Biochemist: A phenylalanine near the end of one target helix is where this nanobody's CDR2 and CDR3 meet. The target is a putative transcriptional regulatory protein from Actinomycetes.

Target sequence: MATQIAKALLDAPDFIRLGLMLALERRPTEPRARTMFLQVRAQAFGQLVENFREFTPGLTDAHAHQVATYAMAGADGLFIAKEVGGDAVDLVALFELHARAIYDMARRFVEERKKR

Starting nanobody: QVQLVESGGGPVEAGGSLRLSCAASGRTSGIFAMAWFRQAPGKEREFLSVLLLVNGRASIADSVKGRFTMSRDPAKITVYLQMNGLKPEDTAVYYCAAQSFSSGIFFVNKNNFDDWGQGTQVTVSS

The predicted pose of the binder on its target:
């Protein structure tokens, strides 16, 4: 239930746009929408950490957290790039590039540990 | 935009083996993950395995771990499900599914597969 709700919310561009604005522009009394956005992101972050651990055998919790942080930051940046650049930005191609880069980084963390 | 075609199903005796194939065509460059599911008559669809195309790593559901393995052809967008030690309870229609980057998601969610094949029947006799 919560995972399906989180996915639906993350797939909605208006939710991401509003959520990022609320995260950055702090207010004396924060609206409930900001809290919901942060909760959805925390759940998505947890799933991402679990995915990196599952698909990168030997990855430490610390490295999985770092890779997941980078992955979400990159996704936020690519969303912003699409909003700014419109049709000039091929978001699907860039998410593929991003995914390749972050899974390669996770693999390299494991390989560097083994060489010690 | 992605077409998935399963093959390799059929009748098999208990204890036997089968290898299912799923070939992807169309806009395959946007595929993040490919997965196998099955559905027996009157039952809910069951997740079996998923493979990430970015690194070729697979994860197998606990219910079939040790008997089923998932792999890919490195030269093609084709994935395989190797099924060993088959039991009558493995009888089902087996489906291939794909999850794309177009949703902005780069982690696996069993409920987030956009494209599905038509299925291939596996029947295990005792």
């Amino acid at each position: 239930m919560a995972t399906q709700i989180a996915k639906a919310l993350l797939d909605a561009p208006d939710f991401i746009r509003l959520g990022l604005m609320l995260a950055l522009e702090r207010r004396p009394t924060e609206p409930r929408a900001r809290t919901m956005f942060l909760q959805v992101r925390a759940q998505a972050f947890g799933q991402l950490v679990e995915n990196f651990r599952e698909f990168t055998p030997g990855l430490t919790d610390a490295h999985a957290h770092q890779v997941a942080t980078y992955a979400m930051a990159g996704a936020d940046g690519l969303f912003i790039a699409k909003e700014v650049g419109g049709d000039a930005v091929d978001l699907v191609a860039l998410f593929e590039l991003h995914a390749r880069a972050i899974y390669d980084m996770a693999r390299r963390f494991v390989e560097e540990r083994k060489k010690r | 935009q992605v077409q998935l075609v399963e093959s390799g199903g059929g009748p098999v005796e208990a204890g036997g083996s089968l290898r299912l194939s799923c070939a992807a065509s169309g806009r395959t460059s946007g595929i993040f993950a490919m997965a196998w599911f099955r559905q027996a008559p009157g039952k809910e669809r069951e997740f079996l395995s998923v493979l990430l195309l970015v690194n070729g790593r697979a994860s197998i559901a606990d219910s079939v771990k040790g008997r089923f393995t998932m792999s890919r052809d490195p030269a093609k967008i084709t994935v395989y499900l190797q099924m060993n030690g088959l039991k009558p309870e493995d009888t089902a229609v087996y489906y291939c599914a794909a999850q794309s980057f177009s949703s902005g998601i780069f982690f696996v969610n069993k409920n987030n597969f956009d494209d599905w094949g038509q299925g291939t029947q596996v029947t295990v006799s005792s």

Structural biologist: That is target F55, numbering each chain sequentially rather than by an antibody scheme. The structures and binding effects here, however plausible, are computed rather than measured.

Biochemist: Could F106Q/K110R, in the binder's CDR3, give a tighter hold?

Structural biologist: Yes, a tighter predicted hold, so this becomes the baseline. Binder F106 fills a hydrophobic patch including target L48, A71, A75 and F95. Q106 rests on target A99 instead, while binder I105 moves onto target L48, M72 and A75, perhaps a better fit. R110 only grazes target E54. Neither change is tested alone.

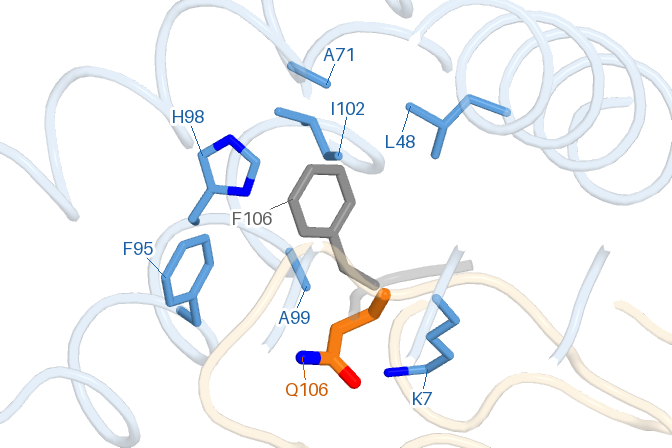
F106Q near target L48, A71, F95 and A99, with the old side chain gray, the new one orange and target residues blue. The close-ups each come from a single predicted structure, whose polar contacts are dashed; the text follows the consensus of the predictions, so the two can differ.

Biochemist: How would you classify S59G/S103F?

Structural biologist: Strongly affinity-reducing in the prediction, with no reliable pose. In the baseline, CDR2's S59 hydrogen-bonds to target E54, and CDR3's S103 lies against target L91. Glycine removes the hydroxyl and phenylalanine may crowd the loop; either could be responsible.

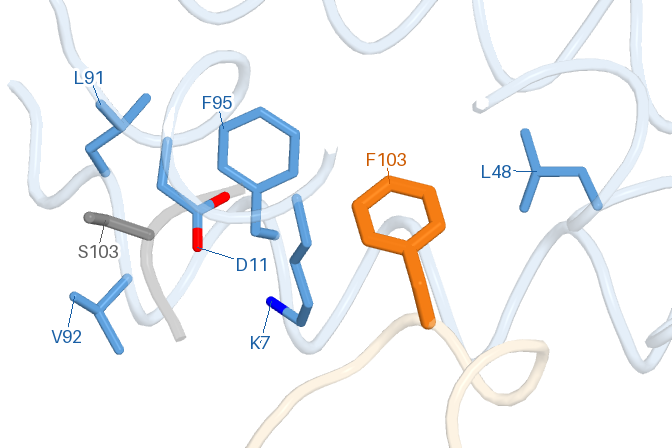
S103F laid onto the earlier pose, near target L91, V92 and F95.

Biochemist: Does S102D/I105T retain, exceed or fall short of the baseline's binding?

Structural biologist: It is predicted to fall far short, again without a trustworthy pose. Binder S102 hydrogen-bonds to target K7 and D11, and aspartate might repel D11. Threonine also puts a polar group in I105's hydrophobic patch.

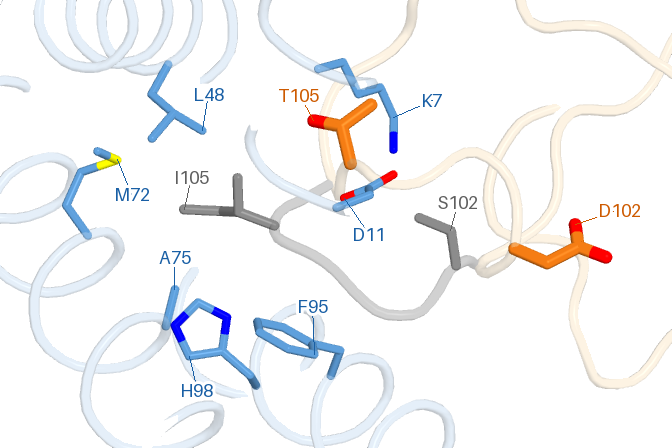
S102D/I105T laid onto the earlier pose, near target K7, D11, L48, M72 and A75.

Biochemist: Gain, loss or no change from F101L, also in CDR3?

Structural biologist: A large predicted loss. Binder F101 lies on target E96 and A99, whereas leucine meets F95 and E96. Binder I105 also leaves target L48, M72 and A75, so the ring may help position the whole loop.

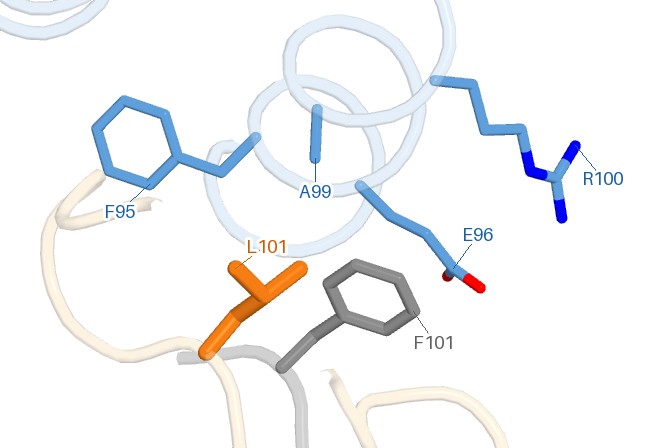
F101L beside target F95, E96 and A99.

Biochemist: Would S102F disrupt binding?

Structural biologist: Yes, predicted binding weakens. The ring trades serine's hydrogen bonds to target K7 and D11 for packing against L91, V92 and F95, and the pose shifts. The added hydrophobic contact apparently does not repay the lost polar anchor.

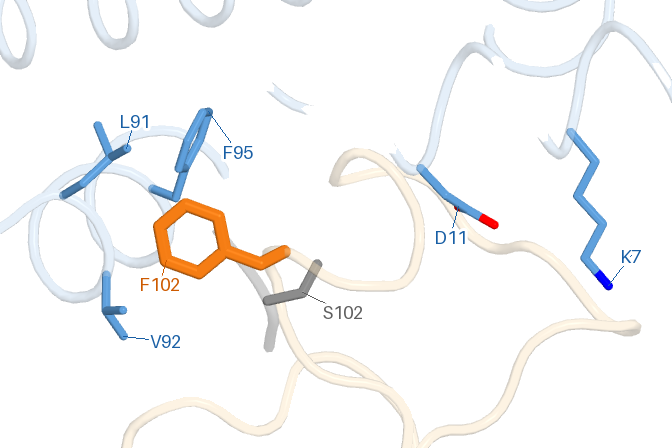
S102F among target K7, D11, L91, V92 and F95.

Biochemist: What does S102T/S103G do to the interaction?

Structural biologist: It tightens the modelled interaction greatly, and both changes join the baseline. T102 loses the bond to target K7 but keeps the one to D11 and packs against it. G103 only brushes target L91 and its surroundings, while binder F101 regains target F95. Glycine may let the loop settle, though the two effects cannot be separated.

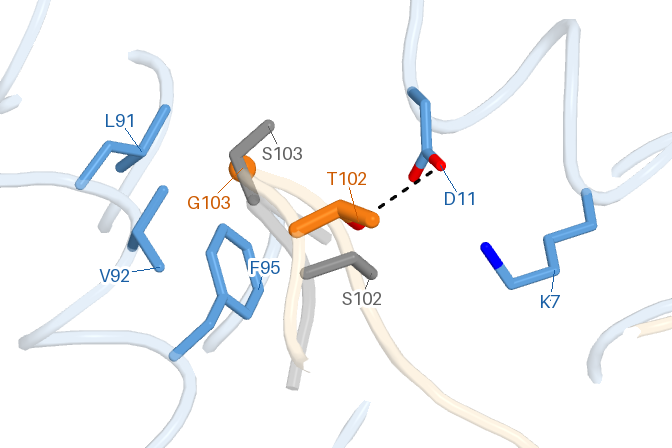
S102T/S103G near target K7, D11, L91 and F95.

Biochemist: Could N111G, late in CDR3, tighten the hold?

Structural biologist: Yes, the predicted hold is tighter, and G111 is carried forward. Asparagine packs against target Q4, whereas glycine hydrogen-bonds to it through the backbone. Removing the side chain probably lets the main chain approach.

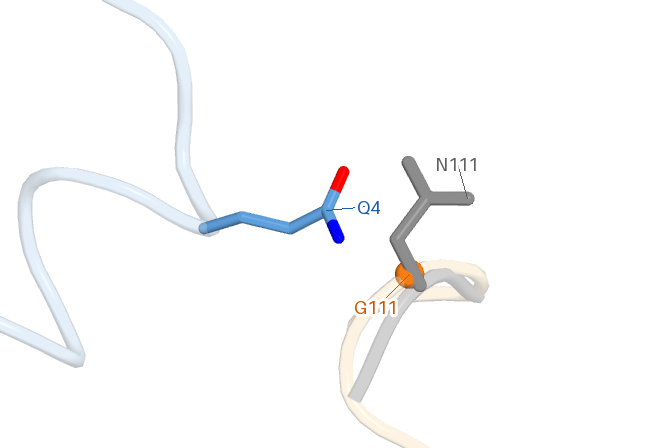
N111G beside target Q4.

Biochemist: Is G104M affinity-enhancing, affinity-reducing or neutral?

Structural biologist: Sharply affinity-reducing, as computed. Binder G104 skims target L10, D11 and F95. Methionine reaches target I16, A75, F79 and F95, but binder I105 loses target A71, A75 and H98. The new side chain seems to displace its neighbor.

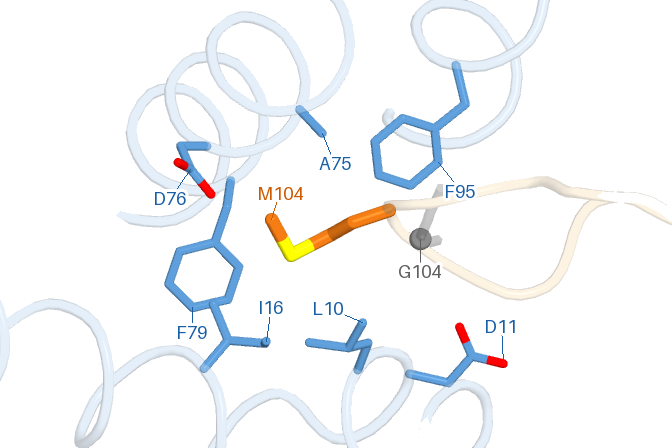
G104M among target I16, A75, F79 and F95.

Biochemist: How does V50T/F107A compare with the baseline?

Structural biologist: Its predicted binding falls far short, and its placement is uncertain. CDR2's V50 sits on target F55, while CDR3's F107 spans target T3, K7, A44, Q47 and L48. One change adds polarity and the other removes a ring, so both could cost hydrophobic packing.

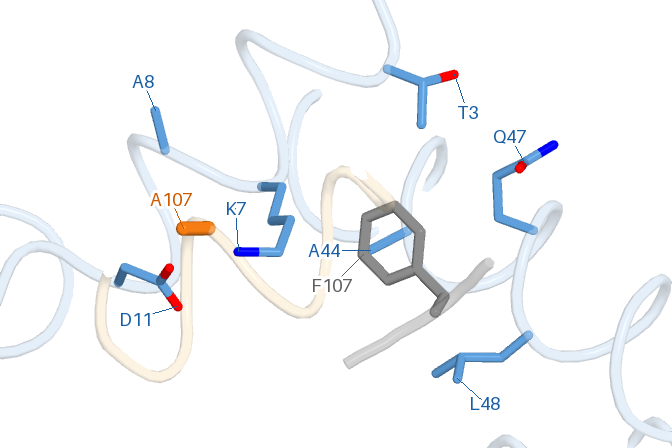
F107A laid onto the earlier pose, near target T3, K7, A44, Q47 and L48.

Biochemist: Gain, loss or no change from S59T?

Structural biologist: A large predicted loss, with no dependable pose. Binder S59 bonds to target E54 and fits against E54 and F55. Threonine keeps a hydroxyl, so its extra methyl may not fit, but there are no new contacts to confirm that.

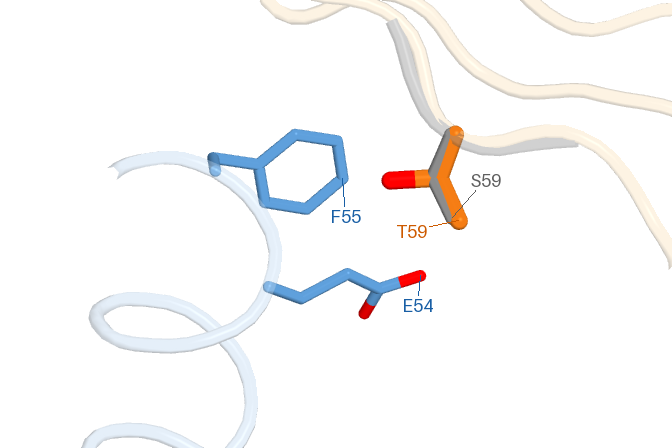
S59T laid onto the earlier pose, beside target E54 and F55.

Biochemist: Would R57W/N112D disrupt binding?

Structural biologist: Yes, modelled binding is weaker. CDR2's R57 lies on target F55 and P57; tryptophan instead meets target T56, A106, R107 and V110. The pose shifts, taking binder V50 and L52 off F55. Binder D112 adds a salt bridge to target K7, which N112 only packs against, but that apparently does not compensate.

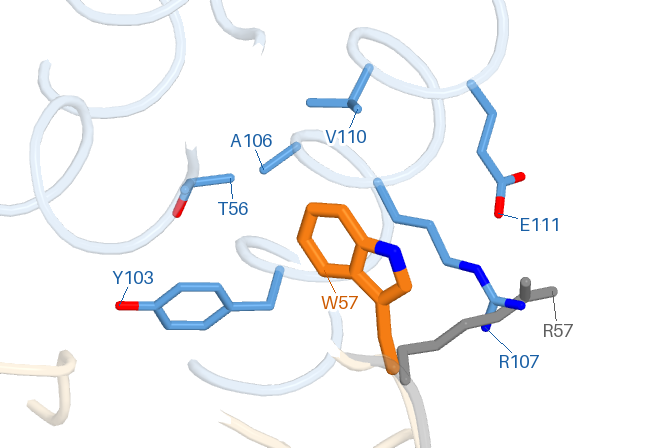
R57W near target T56, A106, R107 and V110, with the old binder laid onto the new pose.

Biochemist: What does T102K do to the interaction?

Structural biologist: It loosens the predicted interaction greatly. Lysine might seem a partner for target D11, but it loses threonine's hydrogen bond there and merely grazes target V92 and F95. Binder F101 and I105 also lose packing. A short hydroxyl side chain seems to suit this spot.

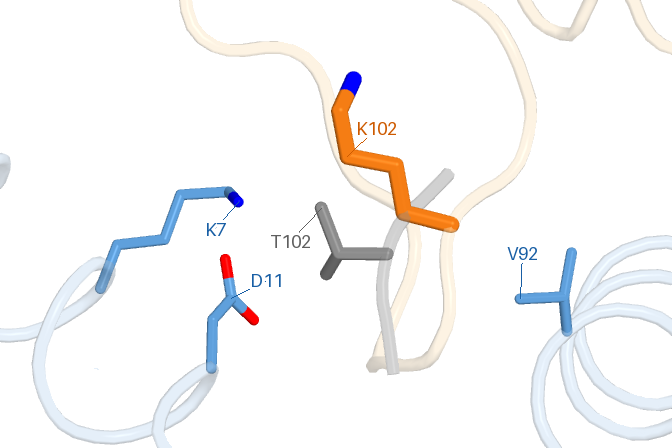
T102K near target K7, D11 and V92.

Biochemist: Could S59E/F107I give a tighter hold?

Structural biologist: No, a far looser predicted hold, with no convincing pose. Glutamate replaces the serine bonded to target E54, possibly setting like charges together, while isoleucine replaces the broad ring that lies on target Q47 and L48.

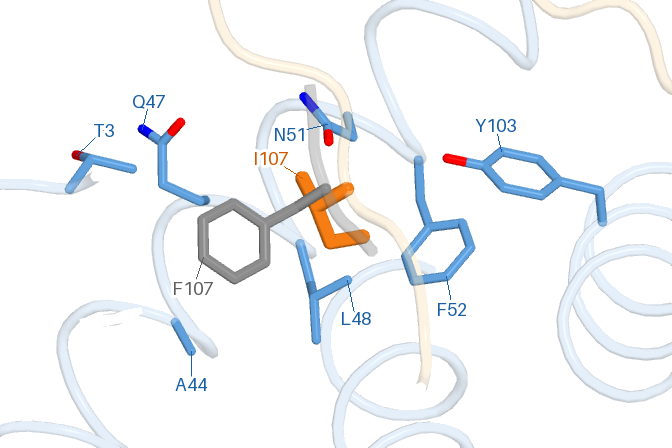
F107I laid onto the earlier pose, near target T3, A44, Q47 and L48.

Biochemist: How would you classify F107I/N109Q?

Structural biologist: Affinity-reducing, by prediction. I107 keeps most of the ring's partners but loses target T3. Binder N109 hydrogen-bonds to target Q47, whereas Q109 bonds to T3's backbone, and binder F101 leaves target F95 and A99. A pose survives here, suggesting that S59E contributes to the previous variant's larger drop.

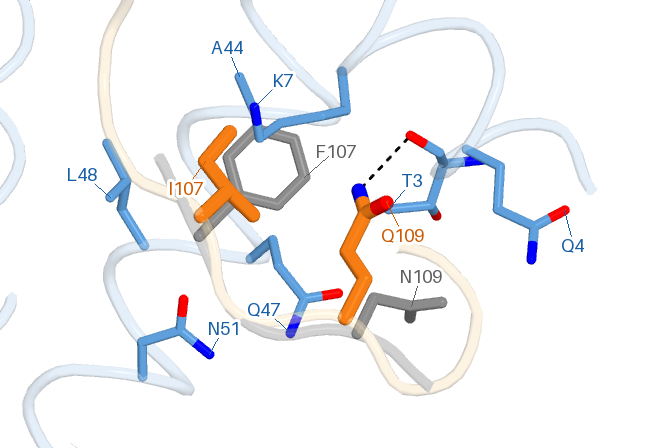
F107I/N109Q near target T3, Q4, K7 and Q47.

Biochemist: Does F107L/G111S retain, exceed or fall short of the baseline's binding?

Structural biologist: It falls short in the model. Leucine keeps only target Q47 and L48, and serine loses glycine's backbone bond to target Q4. Binder F101 again leaves target F95 and A99. Either change could explain the decline.

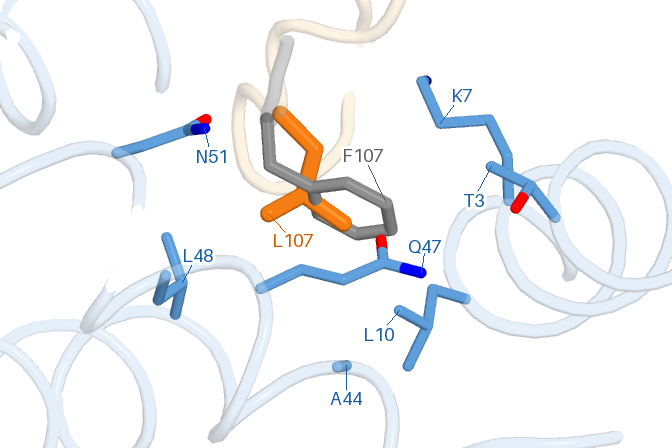
F107L near target T3, K7, A44, Q47 and L48.

Biochemist: Which design is best overall?

Structural biologist: The one carrying S102T/S103G/F106Q/K110R/N111G. It is predicted to bind far better than the start, with a confidently modelled interface.

Final nanobody: QVQLVESGGGPVEAGGSLRLSCAASGRTSGIFAMAWFRQAPGKEREFLSVLLLVNGRASIADSVKGRFTMSRDPAKITVYLQMNGLKPEDTAVYYCAAQSFTGGIQFVNRGNFDDWGQGTQVTVSS

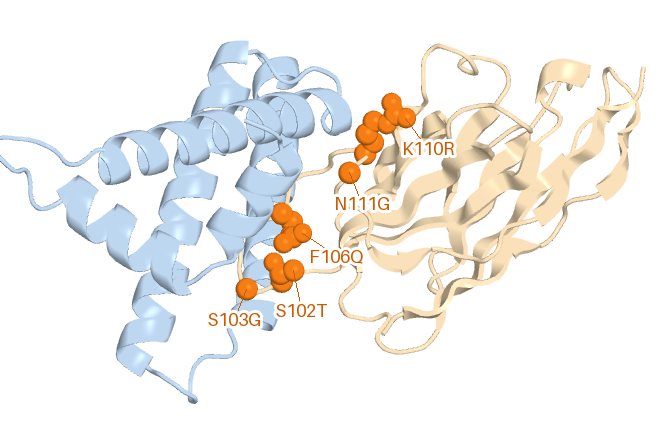
The final complex, target pale blue and binder pale orange, with side chains that differ from the start as orange spheres.

Biochemist: What does this target want from a binder?

Structural biologist: The predictions favor hydrophobic packing across its helices, edged with hydrogen bonds. In CDR3, that means F101 on target F95 and A99, I105 in the patch around target L48 and M72, and F107 beside target A44 and Q47, although changes at 105 and 107 come only in pairs. They favor a small hydroxyl side chain at binder 102 for target D11, and glycines at 104, 111 and probably 103. In CDR2, they favor keeping V50, L52 and R57 around target F55, with serine at 59 for target E54.

They argue against bulk at binder 102 or 104, smaller side chains at 101 or 107, and even a conservative replacement at 59. New contacts tend not to pay when they pull I105 from its patch or CDR2 from target F55.